User: The target is the UPF0235 protein KGQ41_04505 from an Alphaproteobacteria bacterium: MGDYLSISGNTATLRIRLTPKAAKNGIGGTFTDEKGNVWLKASVTAVPEKGRANEALIELLSKTFKIRKTAITLASGETDRHKIFKISDIDEAATVRMRAPASAS
The starting nanobody is: EVQLQESGGGLVQAGGSLRLSCAASGSSISDYYAGWYRQAPGKQREVVAVINPAGVPVYVDSVKGRFTISRDNAKNTVYLQMNSLKPEDTAVYYCNVFSYGLGGSEEWGKGTLVTVSS

Here is the predicted structure of the unmutated complex.
Amino acid sequence: MGDYLSISGNTATLRIRLTPKAAKNGIGGTFTDEKGNVWLKASVTAVPEKGRANEALIELLSKTFKIRKTAITLASGETDRHKIFKISDIDEAATVRMRAPASAS
Amino acid sequence: EVQLQESGGGLVQAGGSLRLSCAASGSSISDYYAGWYRQAPGKQREVVAVINPAGVPVYVDSVKGRFTISRDNAKNTVYLQMNSLKPEDTAVYYCNVFSYGLGGSEEWGKGTLVTVSS
């Protein structure tokens, strides 16, 4: 099953589909691509220039899931809307929060 | 400003059931994530279940199949139905709500004690 979140030991891999320059910051809803990969949708108001949208997204992930910013590493998708993050030192509370994102409805 | 009040805790024999309620006042929590946490004596507070604004729940493994979190946005209330209770479920249970975005906030209830006797 293509899930947006996978856990290996105390490290998580998080698949994000980012919309920059949005009307509001938010996390919610999922998108399943043609290969069956599931992406968690996120939006930030920041423009997609000079890494600003990526920085805003890391801040949003940190505040939403209560994860230290330094534990969140952008593993791929620096300039792509489809981003993969690695999150170190994850605990059970953070895992539960990430599996119950805001509704897309 | 949201205030939370839990109710429904008490003493119950192993195998029994309890239903916890968490009534919110001050503002609507329909756009909030809600959750139940518990803290046993001498232990850290741990997550039990979380429910998103659309009513999609997530549970920790130790309670799956026994506990059900739900919400009634019309009553501004979150519930935890606890079935097949075990002595290890003994703890103070706390309701929590939080919202995302700019100025996002988190609120906790004061807790309700659940004691499960063998």
How does it sit?

Expert: Every structure and binding outcome here is a prediction, with no experimental measurement behind it. Numbering is sequential along each chain, not an antibody scheme.

The binder's framework V47 and V60 and CDR2 V50 and V58 cover the target helix running from E92 to A100. Binder Y33 in CDR1 and N52 in CDR2 hydrogen-bond to the target backbone where that helix gives way to a loop. In CDR3, F98 rests on target R97, Y100 meets target T64 and A102, and E106 forms a salt bridge with target K66. This design is the reference until a mutant beats it.

User: Gain, loss or no change from V50→A with V58→L?

Expert: A predicted loss, with no reliable pose. Both CDR2 valines lie against target V96, and V58 also meets R99 and A100. Shrinking one and lengthening the other may spoil a close hydrophobic fit, though their effects can't be separated.

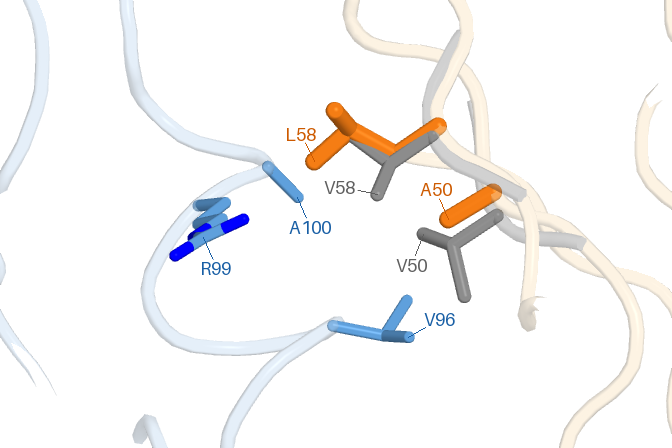
V50→A and V58→L beside target V96, R99 and A100, with old side chains gray, new ones orange and target residues blue. These views use one predicted model apiece and draw its polar contacts as dashes; the description keeps to bonds found in a majority of the models.

User: Does F98→W make it a weaker binder?

Expert: No, it is predicted to be stronger. F98 contacts only target R97. Tryptophan keeps that contact, reaches K66 and hydrogen-bonds to the T64 backbone, so its broader ring and NH donor probably both help. Binder N96 also gains a hydrogen bond to target K66, while Y33 picks up target T64 and Y100 picks up N25. This mutant becomes the reference.

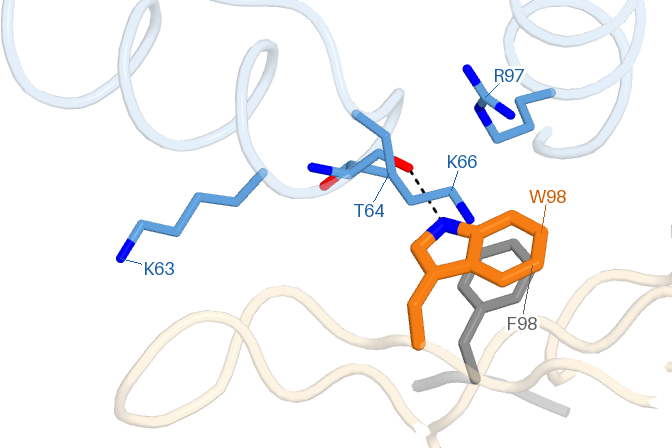
F98→W with target K63, T64, K66 and R97.

User: Thinking about G104→L. Worth it?

Expert: Probably not; binding is predicted to fall sharply. This CDR3 glycine only grazes target K63, yet the mutant has no dependable pose. The loop may need glycine's small size or backbone freedom.

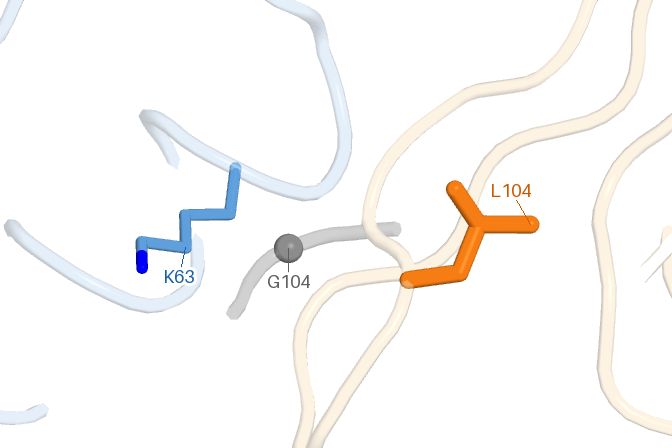
G104→L overlaid on the reference pose near target K63.

User: How do A54→P and N96→R together change affinity?

Expert: They probably lower it greatly, and the binder can't be placed with confidence. A54 in CDR2 only brushes target S103, while N96 in CDR3 hydrogen-bonds to K66. Arginine would bring positive charge near that lysine, and proline could distort CDR2. Either might be responsible.

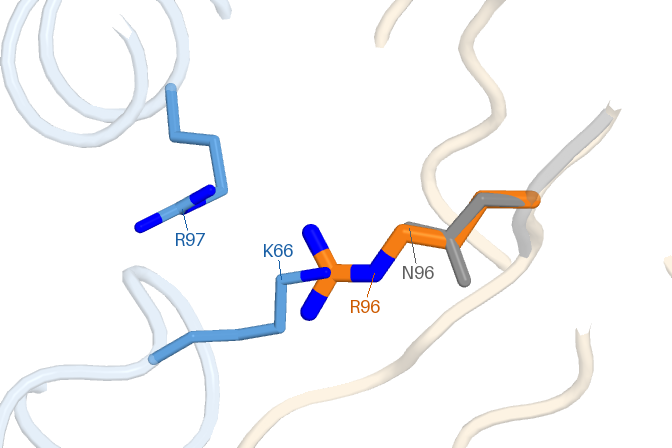
N96→R overlaid on the reference pose beside target K66 and R97.

User: What would you expect from V58→Q with Y100→F?

Expert: Expect much weaker binding, with no settled pose. Glutamine puts a polar group where V58 covers target V96, R99 and A100. Phenylalanine removes the hydroxyl from Y100, which lies against target N25, E59, L60 and K63. The pairing hides which matters more.

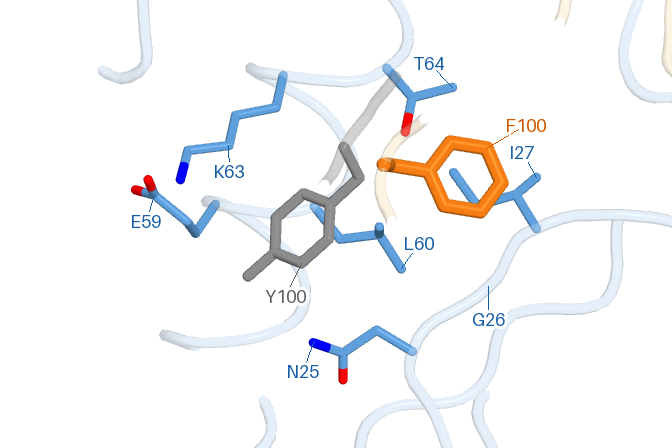
Y100→F among target N25, G26, I27, E59, L60, K63 and T64.

User: If W98→E were made, would binding suffer?

Expert: Yes, severely, by prediction, and the pose becomes uncertain. Glutamate might seem suited to target K66 and R97, but it loses the ring that lies against them and can't donate the hydrogen bond to the T64 backbone. Opposite charge is apparently no substitute.

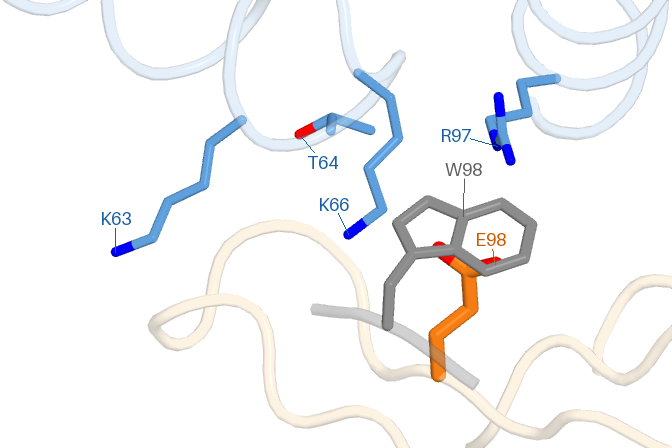
W98→E with target K63, T64, K66 and R97.

User: Gain, loss or no change from G103→D with G104→A?

Expert: A predicted loss. Neither new CDR3 residue makes lasting contact with the target. G104's light touch on target K63 goes, as does a hydrogen bond from framework Y37 to target R97, suggesting an indirect effect through loop shape.

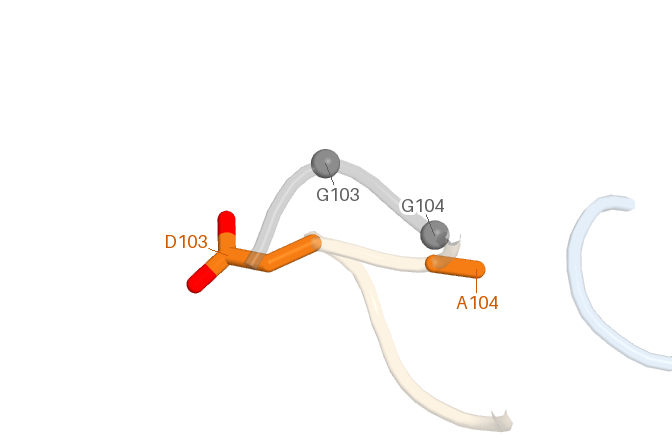
G103→D and G104→A, with the reference binder overlaid on the new pose and no target residue close enough to draw.

User: Does Y33→L with N52→I weaken binding?

Expert: Yes, it is predicted to be far weaker, without a credible pose. Y33's ring lies on target T64, A100 and P101, and N52 hydrogen-bonds to the A100 backbone. Leucine lacks the flat face and isoleucine's side chain can't hydrogen-bond, so either loss could matter.

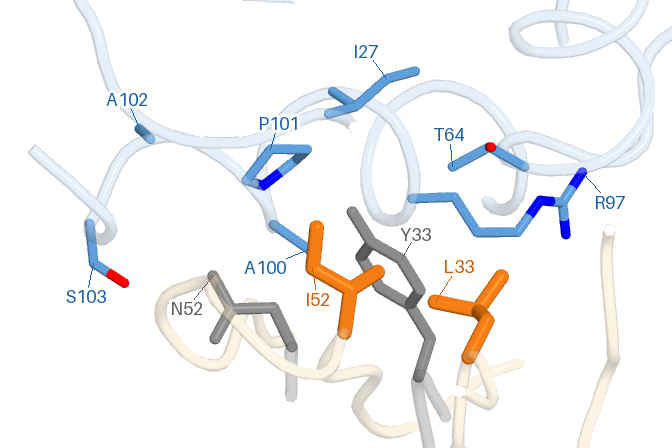
Y33→L and N52→I with target I27, T64, R97 and A100 to S103.

User: Thinking about S99→L with G104→S. Worth it?

Expert: Probably not; a steep drop is predicted, and no clear pose emerges. Both original residues only skim target K63, so lost contacts explain little. Larger side chains may disturb CDR3 itself.

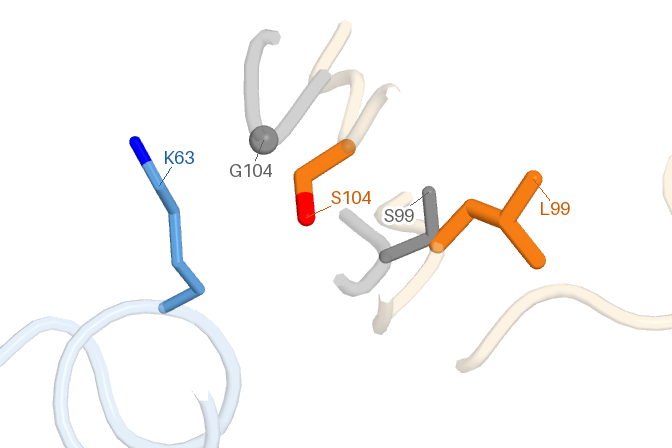
S99→L and G104→S near target K63.

User: How does N52→R with S99→L change affinity?

Expert: It probably lowers it greatly, leaving the placement unresolved. Arginine may be too long to reproduce N52's hydrogen bond to the target A100 backbone. But leucine again replaces the serine beside target K63, so the blame can't be assigned.

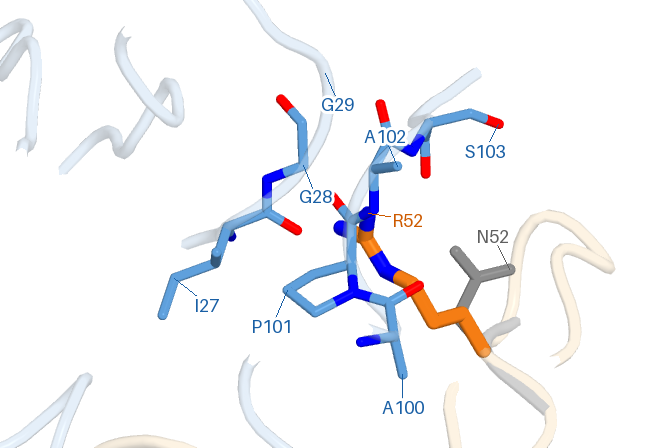
N52→R overlaid on the reference pose, with target I27 to G29 and A100 to S103.

User: What would you expect from S99→Y with Y100→I?

Expert: Expect weaker binding. Y99 finds no lasting partner, whereas serine grazes target K63. I100 keeps target L60 and meets T64 but gives up N25, E59 and K63, and binder Y33 loses target A100. The shorter isoleucine may cover this patch less well, though it isn't tried alone.

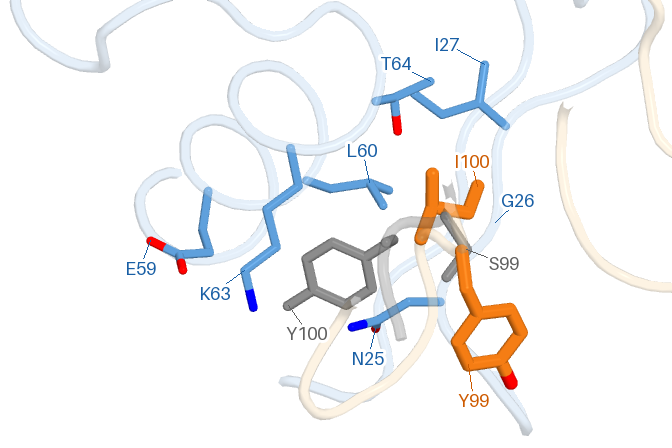
S99→Y and Y100→I with target N25 to I27, E59, L60, K63 and T64.

User: If G103→T were made, would binding suffer?

Expert: No, it is predicted to hold about steady. Neither residue engages the target consistently, and binder Y100 loses target N25 at little apparent cost. The reference keeps glycine.

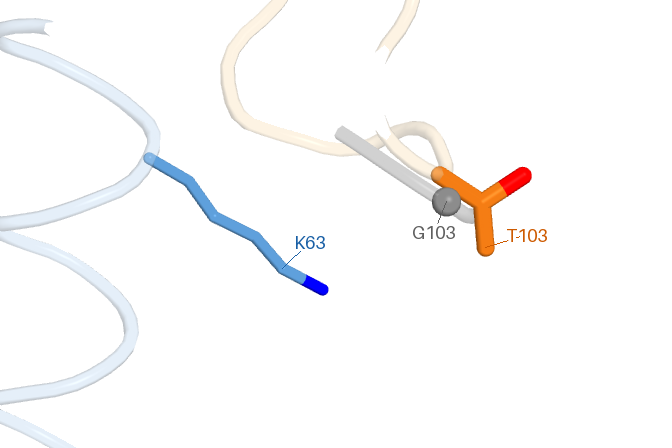
G103→T near target K63.

User: Gain, loss or no change from A54→L?

Expert: Essentially no change is predicted. Alanine brushes target S103, while leucine rests on A104. That contact near the chain's end may be too exposed or mobile to add much, and the edit isn't kept.

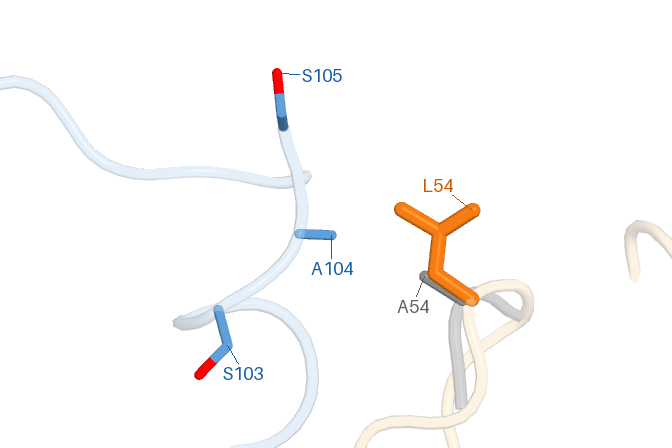
A54→L beside target S103, A104 and S105.

User: Does Y33→F with V56→F make it a weaker binder?

Expert: No, it is predicted to be far stronger. F33 keeps tyrosine's contacts with target T64, A100 and P101, so the hydroxyl seems dispensable. In CDR2, V56 hardly reaches target S103, whereas F56 lies across A100, A102 and S103. Binder A54 also gains target S105, and Y100 trades target N25 for I27. The new surface under F56 is a plausible cause, but neither edit is made alone. Both join W98 in the new reference.

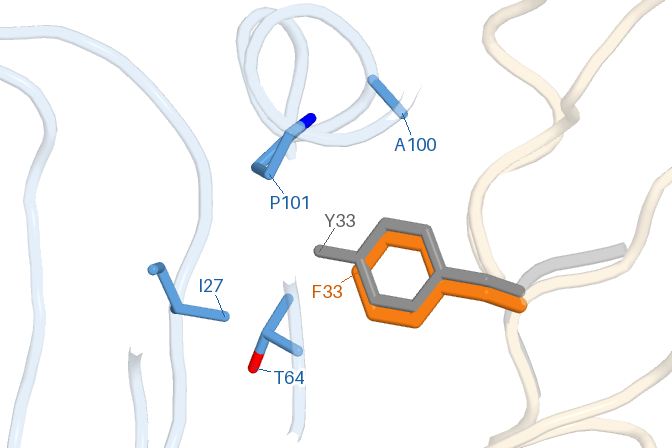
Y33→F with target I27, T64, A100 and P101.

User: Thinking about F56→W. Worth it?

Expert: Probably not; binding is predicted to fall. Tryptophan keeps target S103 but loses A100 and A102. The bigger ring presumably can't settle against those small residues.

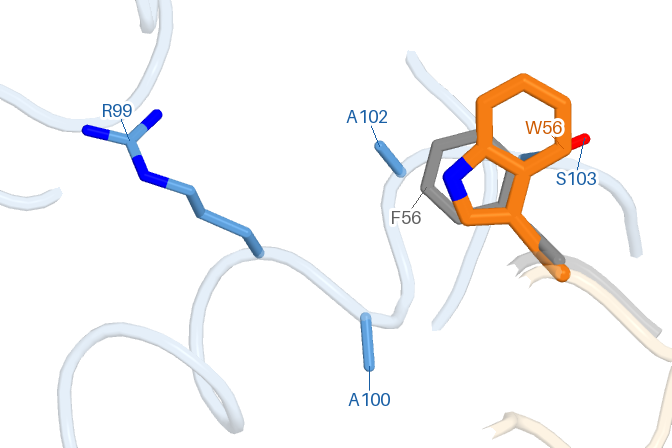
F56→W with target R99, A100, A102 and S103.

User: How does F56→N change affinity?

Expert: It probably lowers it. Asparagine likewise keeps only target S103, and binder N52 no longer nestles against target A100. With both a larger ring and a smaller polar group faring worse, phenylalanine's shape and nonpolar face seem to suit this spot.

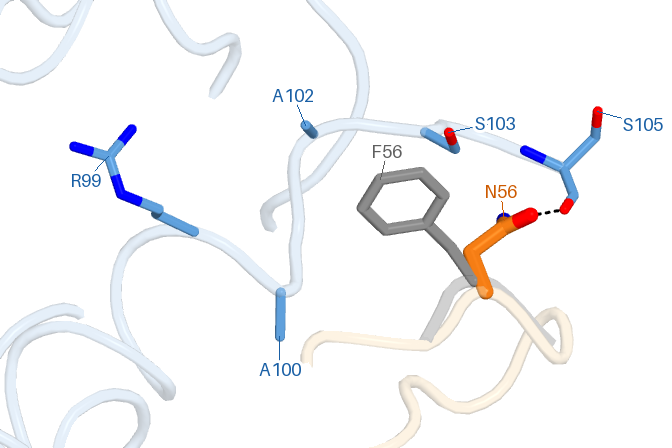
F56→N with target R99, A100, A102, S103 and S105.

User: What would you expect from W98→Q with S99→P?

Expert: Expect much weaker binding, with no trustworthy pose. Glutamine could in principle hydrogen-bond to the target T64 backbone, but has no ring to lay against K66 and R97. Proline, replacing the serine near target K63, may also bend CDR3 unfavorably.

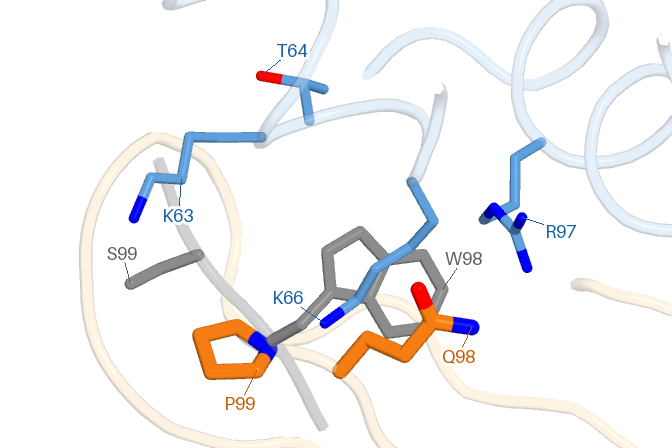
W98→Q and S99→P with target K63, T64, K66 and R97.

User: If S99→D were made, would binding suffer?

Expert: Yes, a large drop is predicted. Serine grazes target K63, but aspartate forms no lasting contact, let alone a salt bridge, and binder F56 loses target A102. These small shifts don't explain so large an effect.

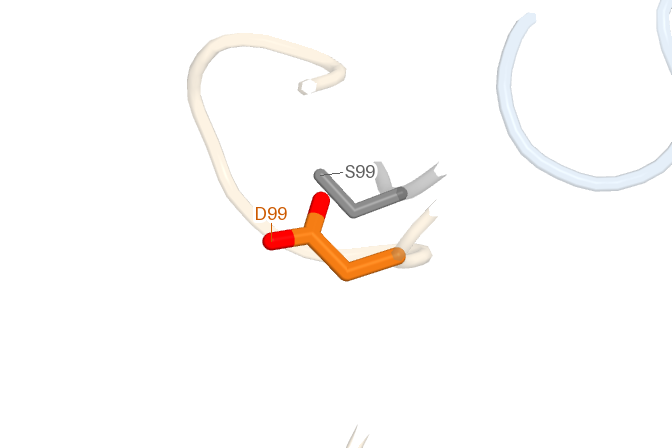
S99→D, with no target residue close enough to draw.

User: Gain, loss or no change from N52→K?

Expert: A large predicted loss, with no convincing pose. N52 tucks against target A100 and hydrogen-bonds to the backbone of A100 and S103. Lysine is longer and charged, and probably can't match that geometry. This fits the results with isoleucine and arginine, and here the edit stands alone.

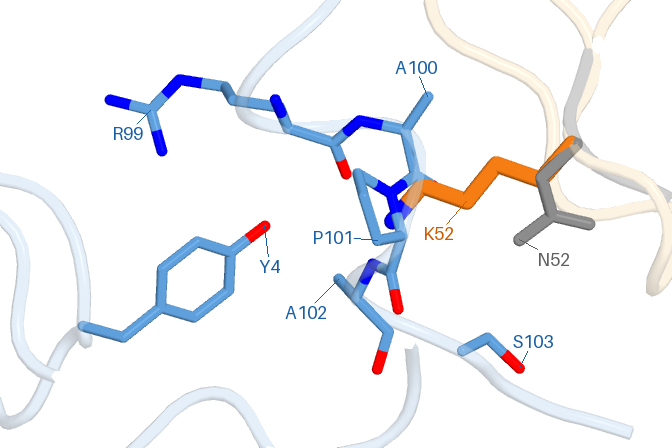
N52→K overlaid on the reference pose, with target Y4 and R99 to S103.

User: Which design is best overall?

Expert: The one carrying F98→W, Y33→F and V56→F, which has a confidently modelled interface and is predicted to bind far better than the start: EVQLQESGGGLVQAGGSLRLSCAASGSSISDYFAGWYRQAPGKQREVVAVINPAGFPVYVDSVKGRFTISRDNAKNTVYLQMNSLKPEDTAVYYCNVWSYGLGGSEEWGKGTLVTVSS

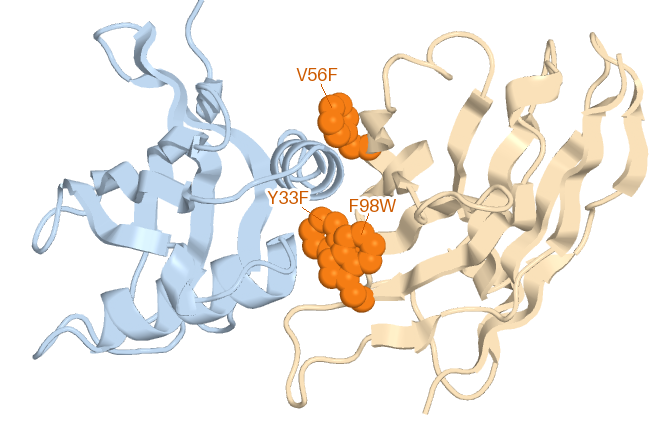
The final complex, with the target pale blue, the binder pale orange and side chains that differ from the start as orange spheres.

User: So what does this target want from a binder?

Expert: The predictions favor well-fitted aromatic rings: W98 against target K66 and R97, bonded to the T64 backbone; F33 on T64, A100 and P101; and F56 on A100, A102 and S103. They also favor a short amide, N52, to bond with the target backbone.

The best model keeps binder valines 47, 50, 58 and 60 on the target's E92 to A100 helix, and Y100 on target G26, I27, L60 and T64. Binder N96 and E106 engage target K66, and Y37 bonds to R97. None of these is edited alone, so their individual worth is less certain.

In the binder, the predictions argue against long or charged side chains at 52, polar replacements at 98, and tryptophan or asparagine at 56. S99 and G104 seem best left alone despite their slight contact, since every mutant changing either fares worse. Leucine at 54 and threonine at 103 are tolerated but bring no predicted gain.